The starting design is a 64-residue minibinder that lays two helices against a largely helical face of its target, a DUF6455 domain-containing protein from Paracoccaceae. All structures and outcomes described here are predicted by computation, and none has been measured in an experiment.

Target sequence: MSCHGPKPLGDAVTHYWLALNMAKAVGVDLVAEMEAGRLAAGEWAELVHRCRGCDWQRADGGCGRWLEFQIPGDAAVPGACVNRETFEGLLAAE

Starting binder sequence: LSEEQKKEVRELREKFGRFYKWLKKNGLTREAKAAKLVHKEILEQPGLPKEAEEVIKEVERKAS

A model of the two together, with the target as the first chain:
């Protein structure tokens, strides 16, 4: 951390994009979930917030690199994803 | 609020505006509309300089 100083929160735009792409990879359409009433805007903001503090994302682009190899809708929710329970819950309700 | 925190908030707003425009340009209009709503909620999250800035304004107002 010396030359890397503490980082309180990750960039919101980057993590919004990562969360959106993670959802697409595991077969969750976040916009559709909001339209159906299964996901509130605040809940979407919370999943982005979890990504902003996620250790996996900070580990040399972890989930971003993993996402590069995924076919949309074809992935199981990764165990390392801090939003695993949220995505699994939405998938179960579909 | 530190000057670093003020810069982070300004950069977040600027980056989000560019991201919104990028989403629309790439045909992700549904996602862009949702992002506007979610971005508002993101700005209300704990630990953002916005909360500290409002506290400073409140202290200044009471001191006047």
């Amino acid at each position: 951390m010396s030359c890397h100083g503490p980082k309180p929160l990750g960039d919101a735009v980057t993590h919004y994009w990562l969360a959106l792409n993670m959802a697409k990879a595991v077969g969750v359409d976040l916009v559709a979930e909001m339209e159906a009433g299964r996901l509130a805007a605040g809940e979407w903001a919370e999943l982005v917030h979890r990504c902003r503090g996620c250790d996996w994302q900070r580990a040399d682009g972890g989930c971003g690199r993993w996402l590069e190899f995924q076919i949309p809708g074809d992935a199981a929710v990764p165990g390392a994803c801090v939003n695993r329970e949220t995505f699994e819950g939405l998938l179960a309700a579909e | 609020l530190s000057e670093e925190q003020k810069k982070e908030v300004r950069e977040l707003r600027e980056k989000f505006g560019r991201f919104y425009k990028w989403l629309k340009k790439n045909g992700l209009t549904r996602e862009a509309k949702a992002a506007k709503l979610v971005h508002k909620e993101i700005l209300e999250q704990p630990g953002l300089p916005k909360e500290a800035e409002e506290v400073i304004k409140e202290v200044e107002r009471k001191a006047s």

The binder's first helix gathers F19, W22 and L23 around target W17, while its K15 forms a salt bridge with target D11. The second helix sets A34, A35, V38 and I42 against a mostly nonpolar patch made of target Y16, W44 and A45. Polar contacts flank this patch, with binder R30 pairing with target D29 at one end and binder Q45 hydrogen-bonding to target R52 at the other. Each variant is built on the best design so far and compared with it.

The first variant, F19V/A34G/I42V, weakens the modelled interaction. Each edit shrinks an interface side chain: F19 lay against target V13, Y16 and W17, A34 against target W44, and I42 against target A45. The variant cannot be placed reliably on the target. Lost nonpolar surface is a plausible cause, though the blame cannot be assigned to any one edit.

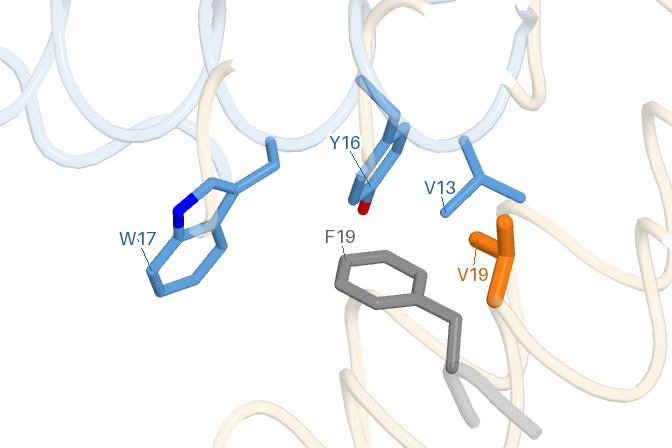
F19V beside target V13, Y16 and W17, overlaid on the earlier pose, with the old side chain gray, the new one orange and the target's residues blue. These views use one predicted model apiece and draw its polar contacts as dashes; the text follows the consensus of the predictions, so the two can differ.

With A35K, in the second helix, the modelled interaction also gets weaker. The alanine rests against target Y16 and its backbone hydrogen-bonds to that residue, whereas the lysine variant has no dependable pose. So close an approach probably leaves little room for a long, charged side chain.

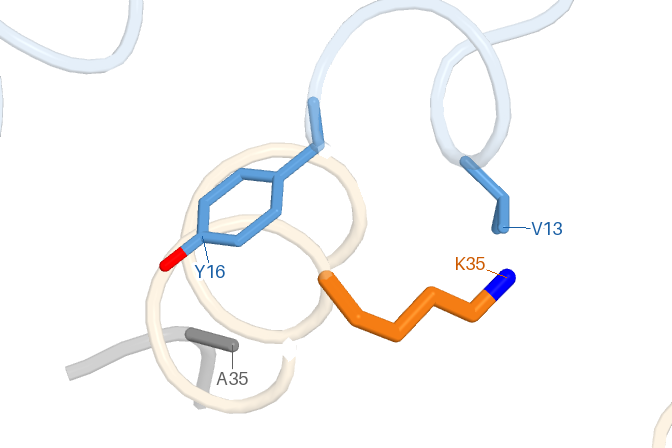
A35K overlaid on the earlier pose, with target V13 and Y16.

E31Y leaves the modelled interaction about the same and is not kept. The tyrosine retains the glutamate's contact with target L20 and also reaches target V31. Meanwhile, binder R30 switches its salt bridge from target D29 to E35, and binder F16 and L28 lose touch with target V13 and W17, respectively. The gains and losses may simply cancel.

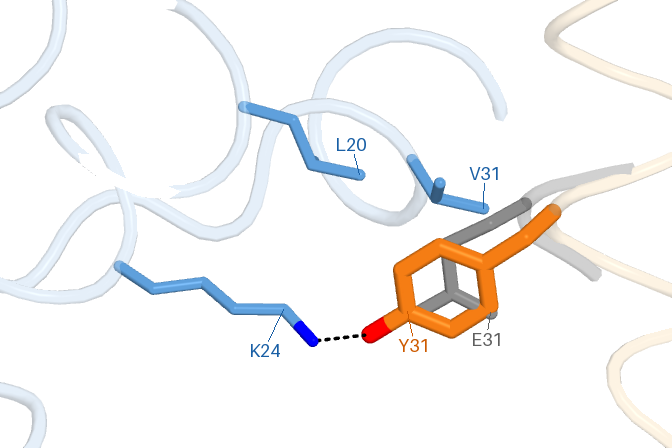
E31Y with target L20, K24 and V31.

E8Q/L12I/F19D strengthens the modelled interaction and becomes the best design so far. Binder position 8 has no lasting contact before or after, while position 12 moves from target A12 to L9 and G10. D19 gives up the phenylalanine's broad nonpolar contact but stays against target W17 and gains a hydrogen bond to it, a natural pairing for a carboxylate and an indole NH. Elsewhere, binder R30 trades target D29 for E35, and binder W22 and L28 leave target W17. The new hydrogen bond is an attractive explanation, but the gain belongs to the three edits together.

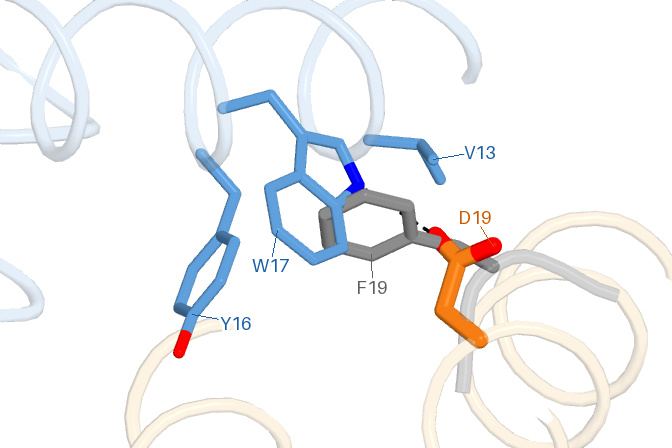
F19D with target V13, Y16 and W17.

R30N makes the modelled interaction much weaker. Near the start of the second helix, the arginine lies against target V31 and pairs its charged tip with target E35. Asparagine is shorter and neutral, so it probably cannot fill both roles, and the variant finds no trustworthy placement.

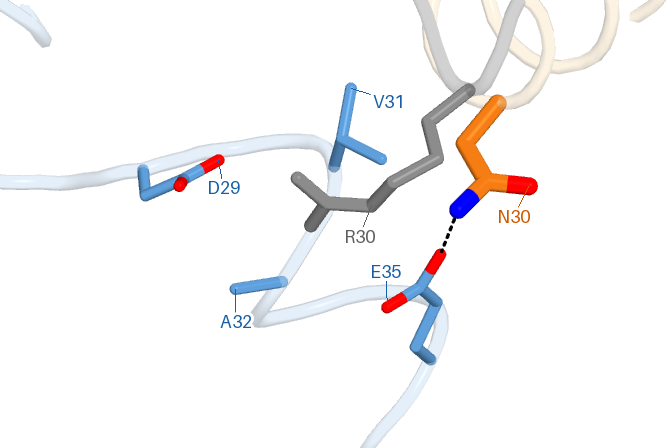
R30N with target D29, V31, A32 and E35.

After P46L the modelled interaction is much stronger, and the edit is carried forward. The proline, late in the second helix, had no steady contact, and the leucine only grazes target R52. The binder as a whole shifts, however, so that its A35, E41 and I42 gain contacts with target Y16, A45 and A12, respectively, while its F16 and A34 give some up. Proline restricts the backbone and lacks the amide hydrogen used in helical bonding, so removing it may let the helix settle better against the target.

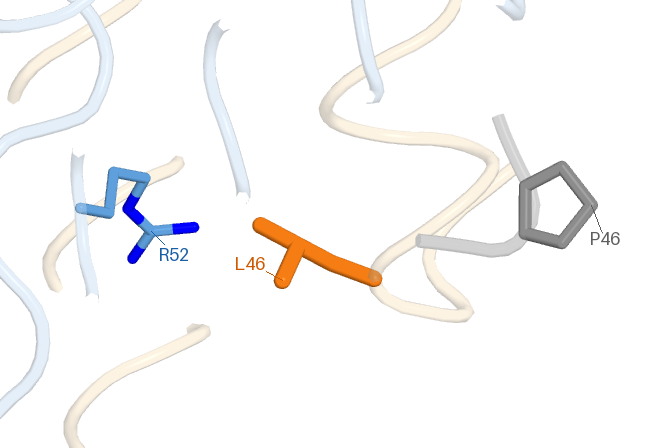
P46L near target R52, with the old binder overlaid on the new pose.

The combination D19A/R30E/E41L greatly weakens the modelled interaction. It removes the group that hydrogen-bonds to target W17, puts a negative charge where arginine paired with target E35, and replaces the glutamate lying over target A41, G42 and A45. No reliable pose emerges. Charge repulsion is a likely contributor, although its effect cannot be separated from the others.

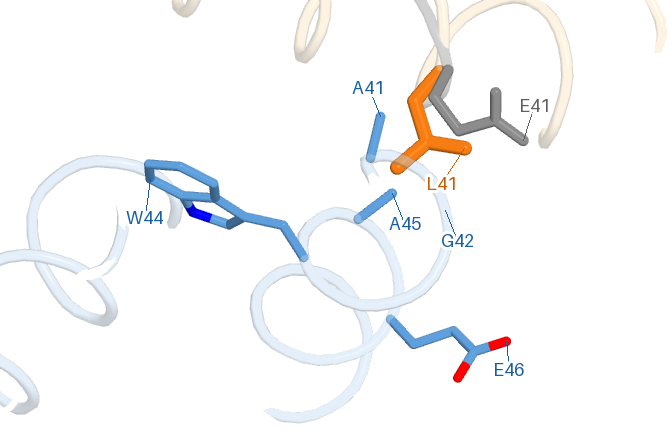
E41L overlaid on the earlier pose, with target A41, G42, W44, A45 and E46.

At the same positions, D19H/R30I/E41R also gives a much weaker modelled interaction. The placement is again too uncertain to reveal new contacts. Isoleucine could in principle cover target V31 but cannot form a salt bridge with target E35, and the changes in size and charge at binder positions 19 and 41 may add to the cost.

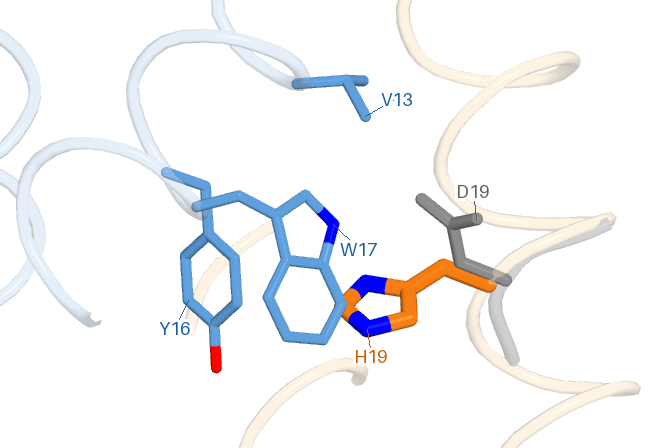
D19H overlaid on the earlier pose, with target V13, Y16 and W17.

L46Q yields a stronger modelled interaction and joins the best design so far. The leucine brushed target R52, and the glutamine only skims target H49 and R52, so the contacts do not explain the gain. A polar side chain may be more at home on this polar rim. The result also suggests that the earlier gain at this position owed more to losing proline than to acquiring leucine.

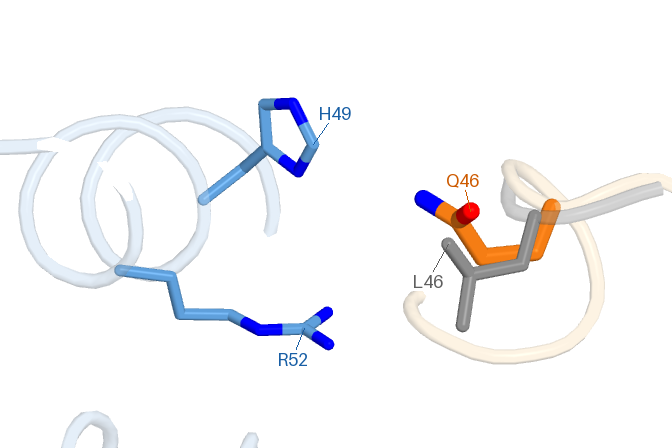
L46Q with target H49 and R52.

With E11Y, in the first helix, the modelled interaction gets weaker. The binder's glutamate sits close to the like charge of target D11. Tyrosine removes that apparent repulsion and rests against the aspartate, and binder Q8 gains a hydrogen bond to the backbone of target A12. These changes look favorable and leave the loss unexplained.

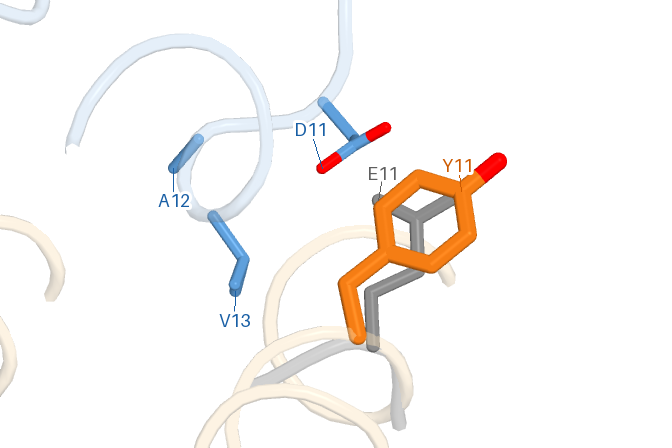
E11Y with target D11, A12 and V13.

L23V/R30W/E41H leaves the modelled interaction far weaker. Much of the packing survives, with binder V23 on target W17, binder W30 on target V31 and E35, and binder H41 on target A41 and G42. The salt bridge to target E35 disappears, however, as does the hydrogen bond from binder Q45 to the backbone of target G42. A new salt bridge between binder E31 and target K24 evidently does not make up for the combined changes.

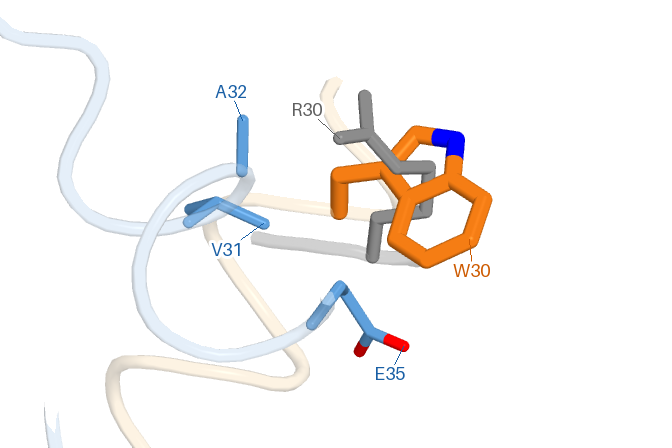
R30W with target V31, A32 and E35.

On its own, R30L weakens the modelled interaction sharply. Leucine cannot pair with target E35 and makes only glancing contact with target V31. The binder shifts, its D19 no longer presses against target W17, and its A34 leaves target V31. The arginine therefore seems to help hold both helices in position.

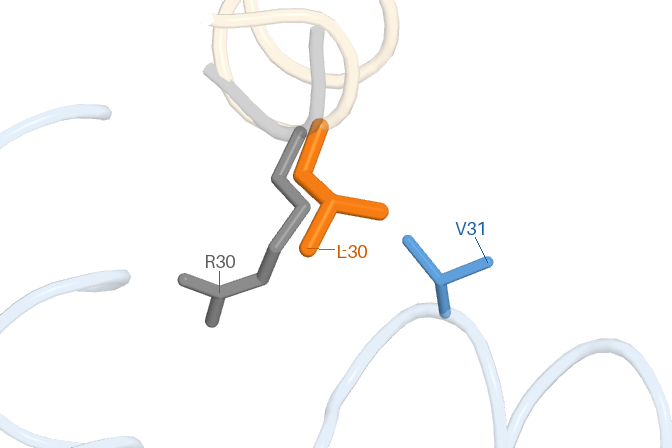
R30L near target V31, with the old binder overlaid on the new pose.

A34S makes no clear difference to the modelled interaction, so alanine stays. Serine keeps the contact with target W44 but not the one with target V31, while binder L37 gains target M34 and binder I42 loses target A12. This site appears to tolerate a small polar side chain without profiting from it.

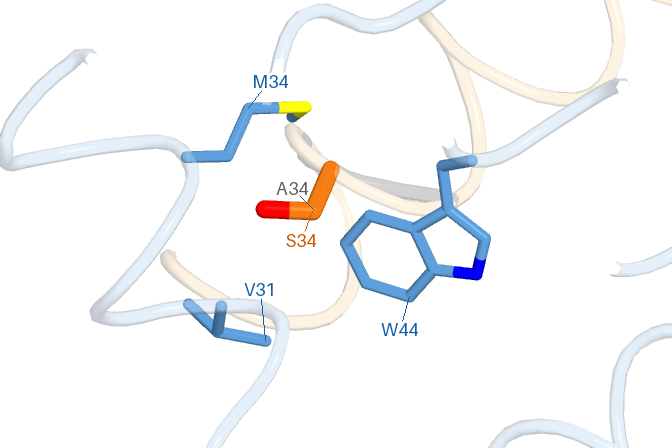
A34S with target V31, M34 and W44.

D19G produces a weaker modelled interaction. The aspartate both touched and hydrogen-bonded to target W17, and glycine makes no persistent contact at all. This single edit supports a contribution from the aspartate, although glycine may also loosen the first helix.

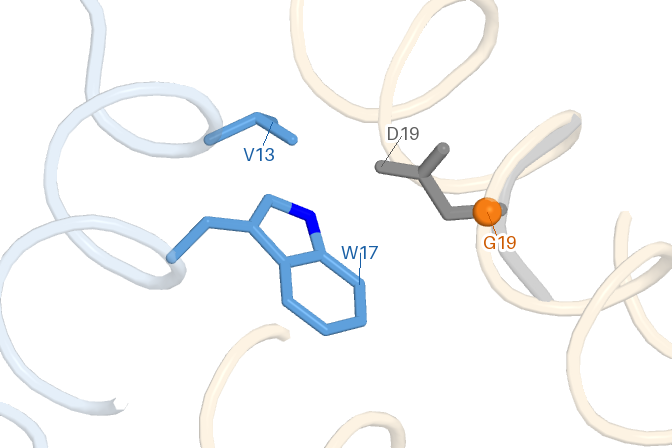
D19G with target V13 and W17.

With R30H, the modelled interaction becomes much weaker. Histidine scarcely reaches target V31, and the salt bridge to target E35 is gone. Although polar, it is shorter than arginine and mostly uncharged at neutral pH. Every replacement tried here is consistent with a need for reach and positive charge together.

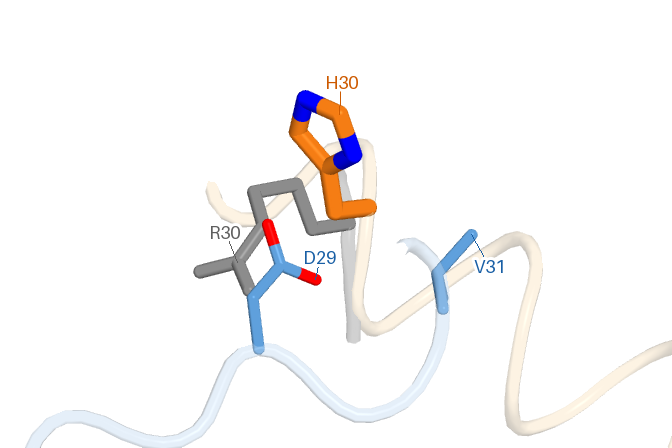
R30H near target D29 and V31, with the old binder overlaid on the new pose.

V38Y, in the middle of the second helix, weakens the modelled interaction by a wide margin. Valine nestles among target Y16, W44 and A45, whereas the tyrosine variant has no convincing pose. The large ring probably overfills a space already bordered by the target's own aromatic residues.

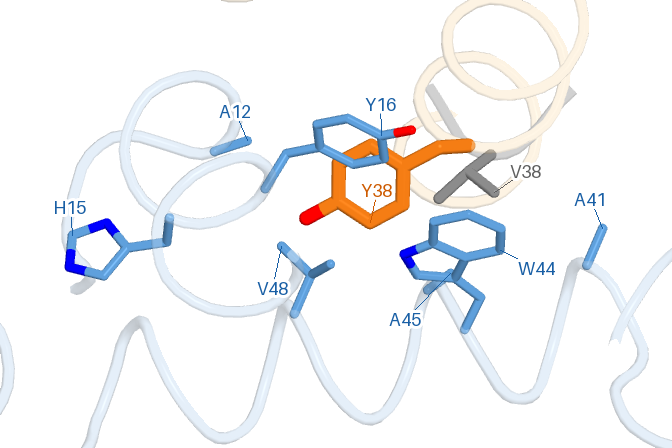
V38Y overlaid on the earlier pose, with target residues including Y16, W44 and A45.

Q8E, which restores the starting residue, makes the modelled interaction stronger and is kept. In the current pose the glutamine hydrogen-bonds to target R52, and glutamate turns that contact into a salt bridge. Binder I12 also gains contact with target A12. Since the two side chains are nearly identical in shape, charge is the likely source of the gain.

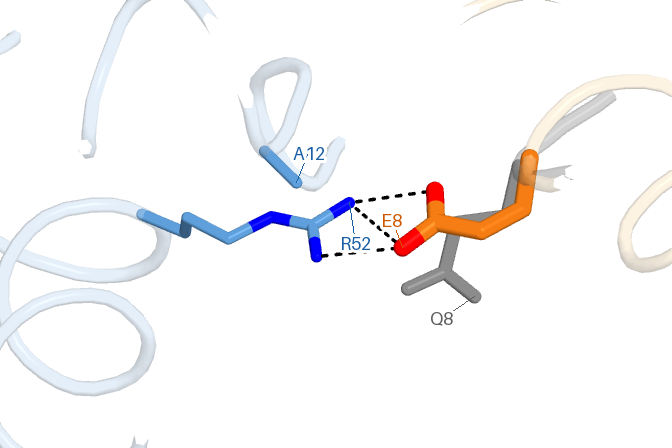
Q8E with target A12 and R52.

F16I results in a weaker modelled interaction. The isoleucine sits more fully against target V13 than the phenylalanine did, but binder A34, on the other helix, loses target V31. The local contact does not account for the outcome, and the aromatic ring may instead help support the arrangement of the binder's helices.

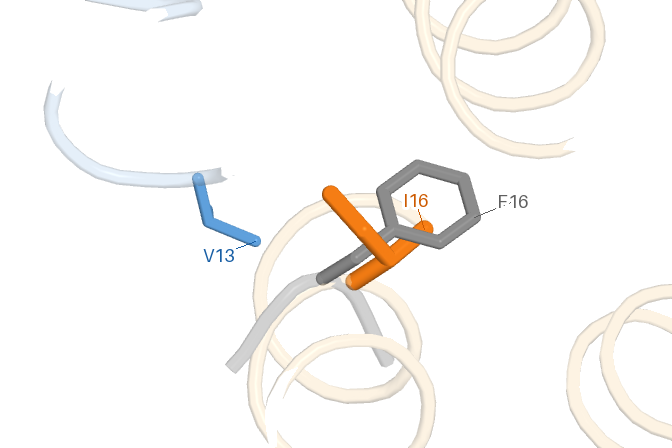
F16I with target V13.

E8R weakens the modelled interaction. The arginine finds a hydrogen bond to the backbone of target L9, but the salt bridge with target R52 gives way to a close approach of like charges, and binder I12 loses target A12. Glutamate thus outperforms both glutamine and arginine in this pose, as expected if complementary charge matters here.

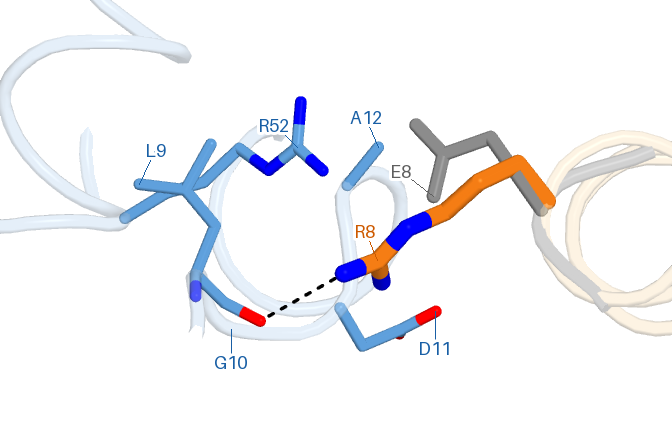
E8R with target L9, G10, D11, A12 and R52.

The best design overall is the variant obtained with Q8E. It differs from the start by L12I/F19D/P46Q, its modelled interaction is much stronger, and its interface is predicted with confidence.

Final binder sequence: LSEEQKKEVREIREKFGRDYKWLKKNGLTREAKAAKLVHKEILEQQGLPKEAEEVIKEVERKAS

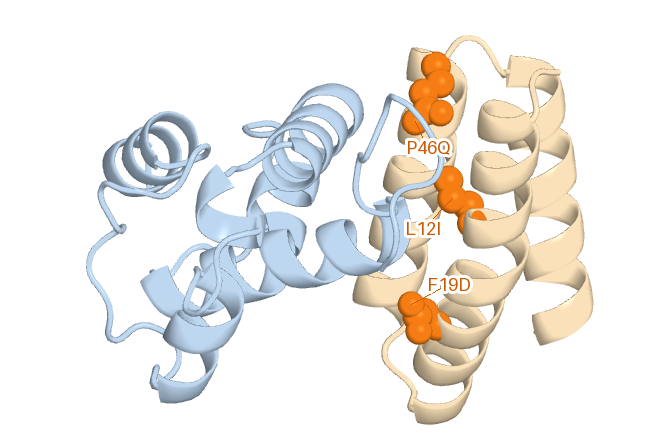
The final complex, with the target pale blue, the binder pale orange and the side chains that differ from the start as orange spheres.

For this target, the predictions favor a compact nonpolar center flanked by complementary charges. The center comes from the binder's second helix, where A34, A35, V38 and I42 cover the surface around target Y16, W44 and A45. Small side chains suit binder positions 34 and 35, with serine tolerated at 34, and valine suits position 38. On one flank, binder R30 lies against target V31 and pairs with target E35, and every variant that replaces it is predicted to bind much more weakly. On the other, glutamate at binder position 8 pairs with target R52. The first helix also offers D19 as a hydrogen-bond partner for target W17, with binder L23 alongside, and K15 as a partner for target D11, although no variant tests that lysine.

The predictions also favor glutamine at binder position 46 and keeping binder E11 and F16, even though their contacts look unpromising. In the binder, they argue against proline at 46, a bulky ring at 38, lysine at 35, glycine at 19, a positive charge at 8 and the loss of arginine at 30.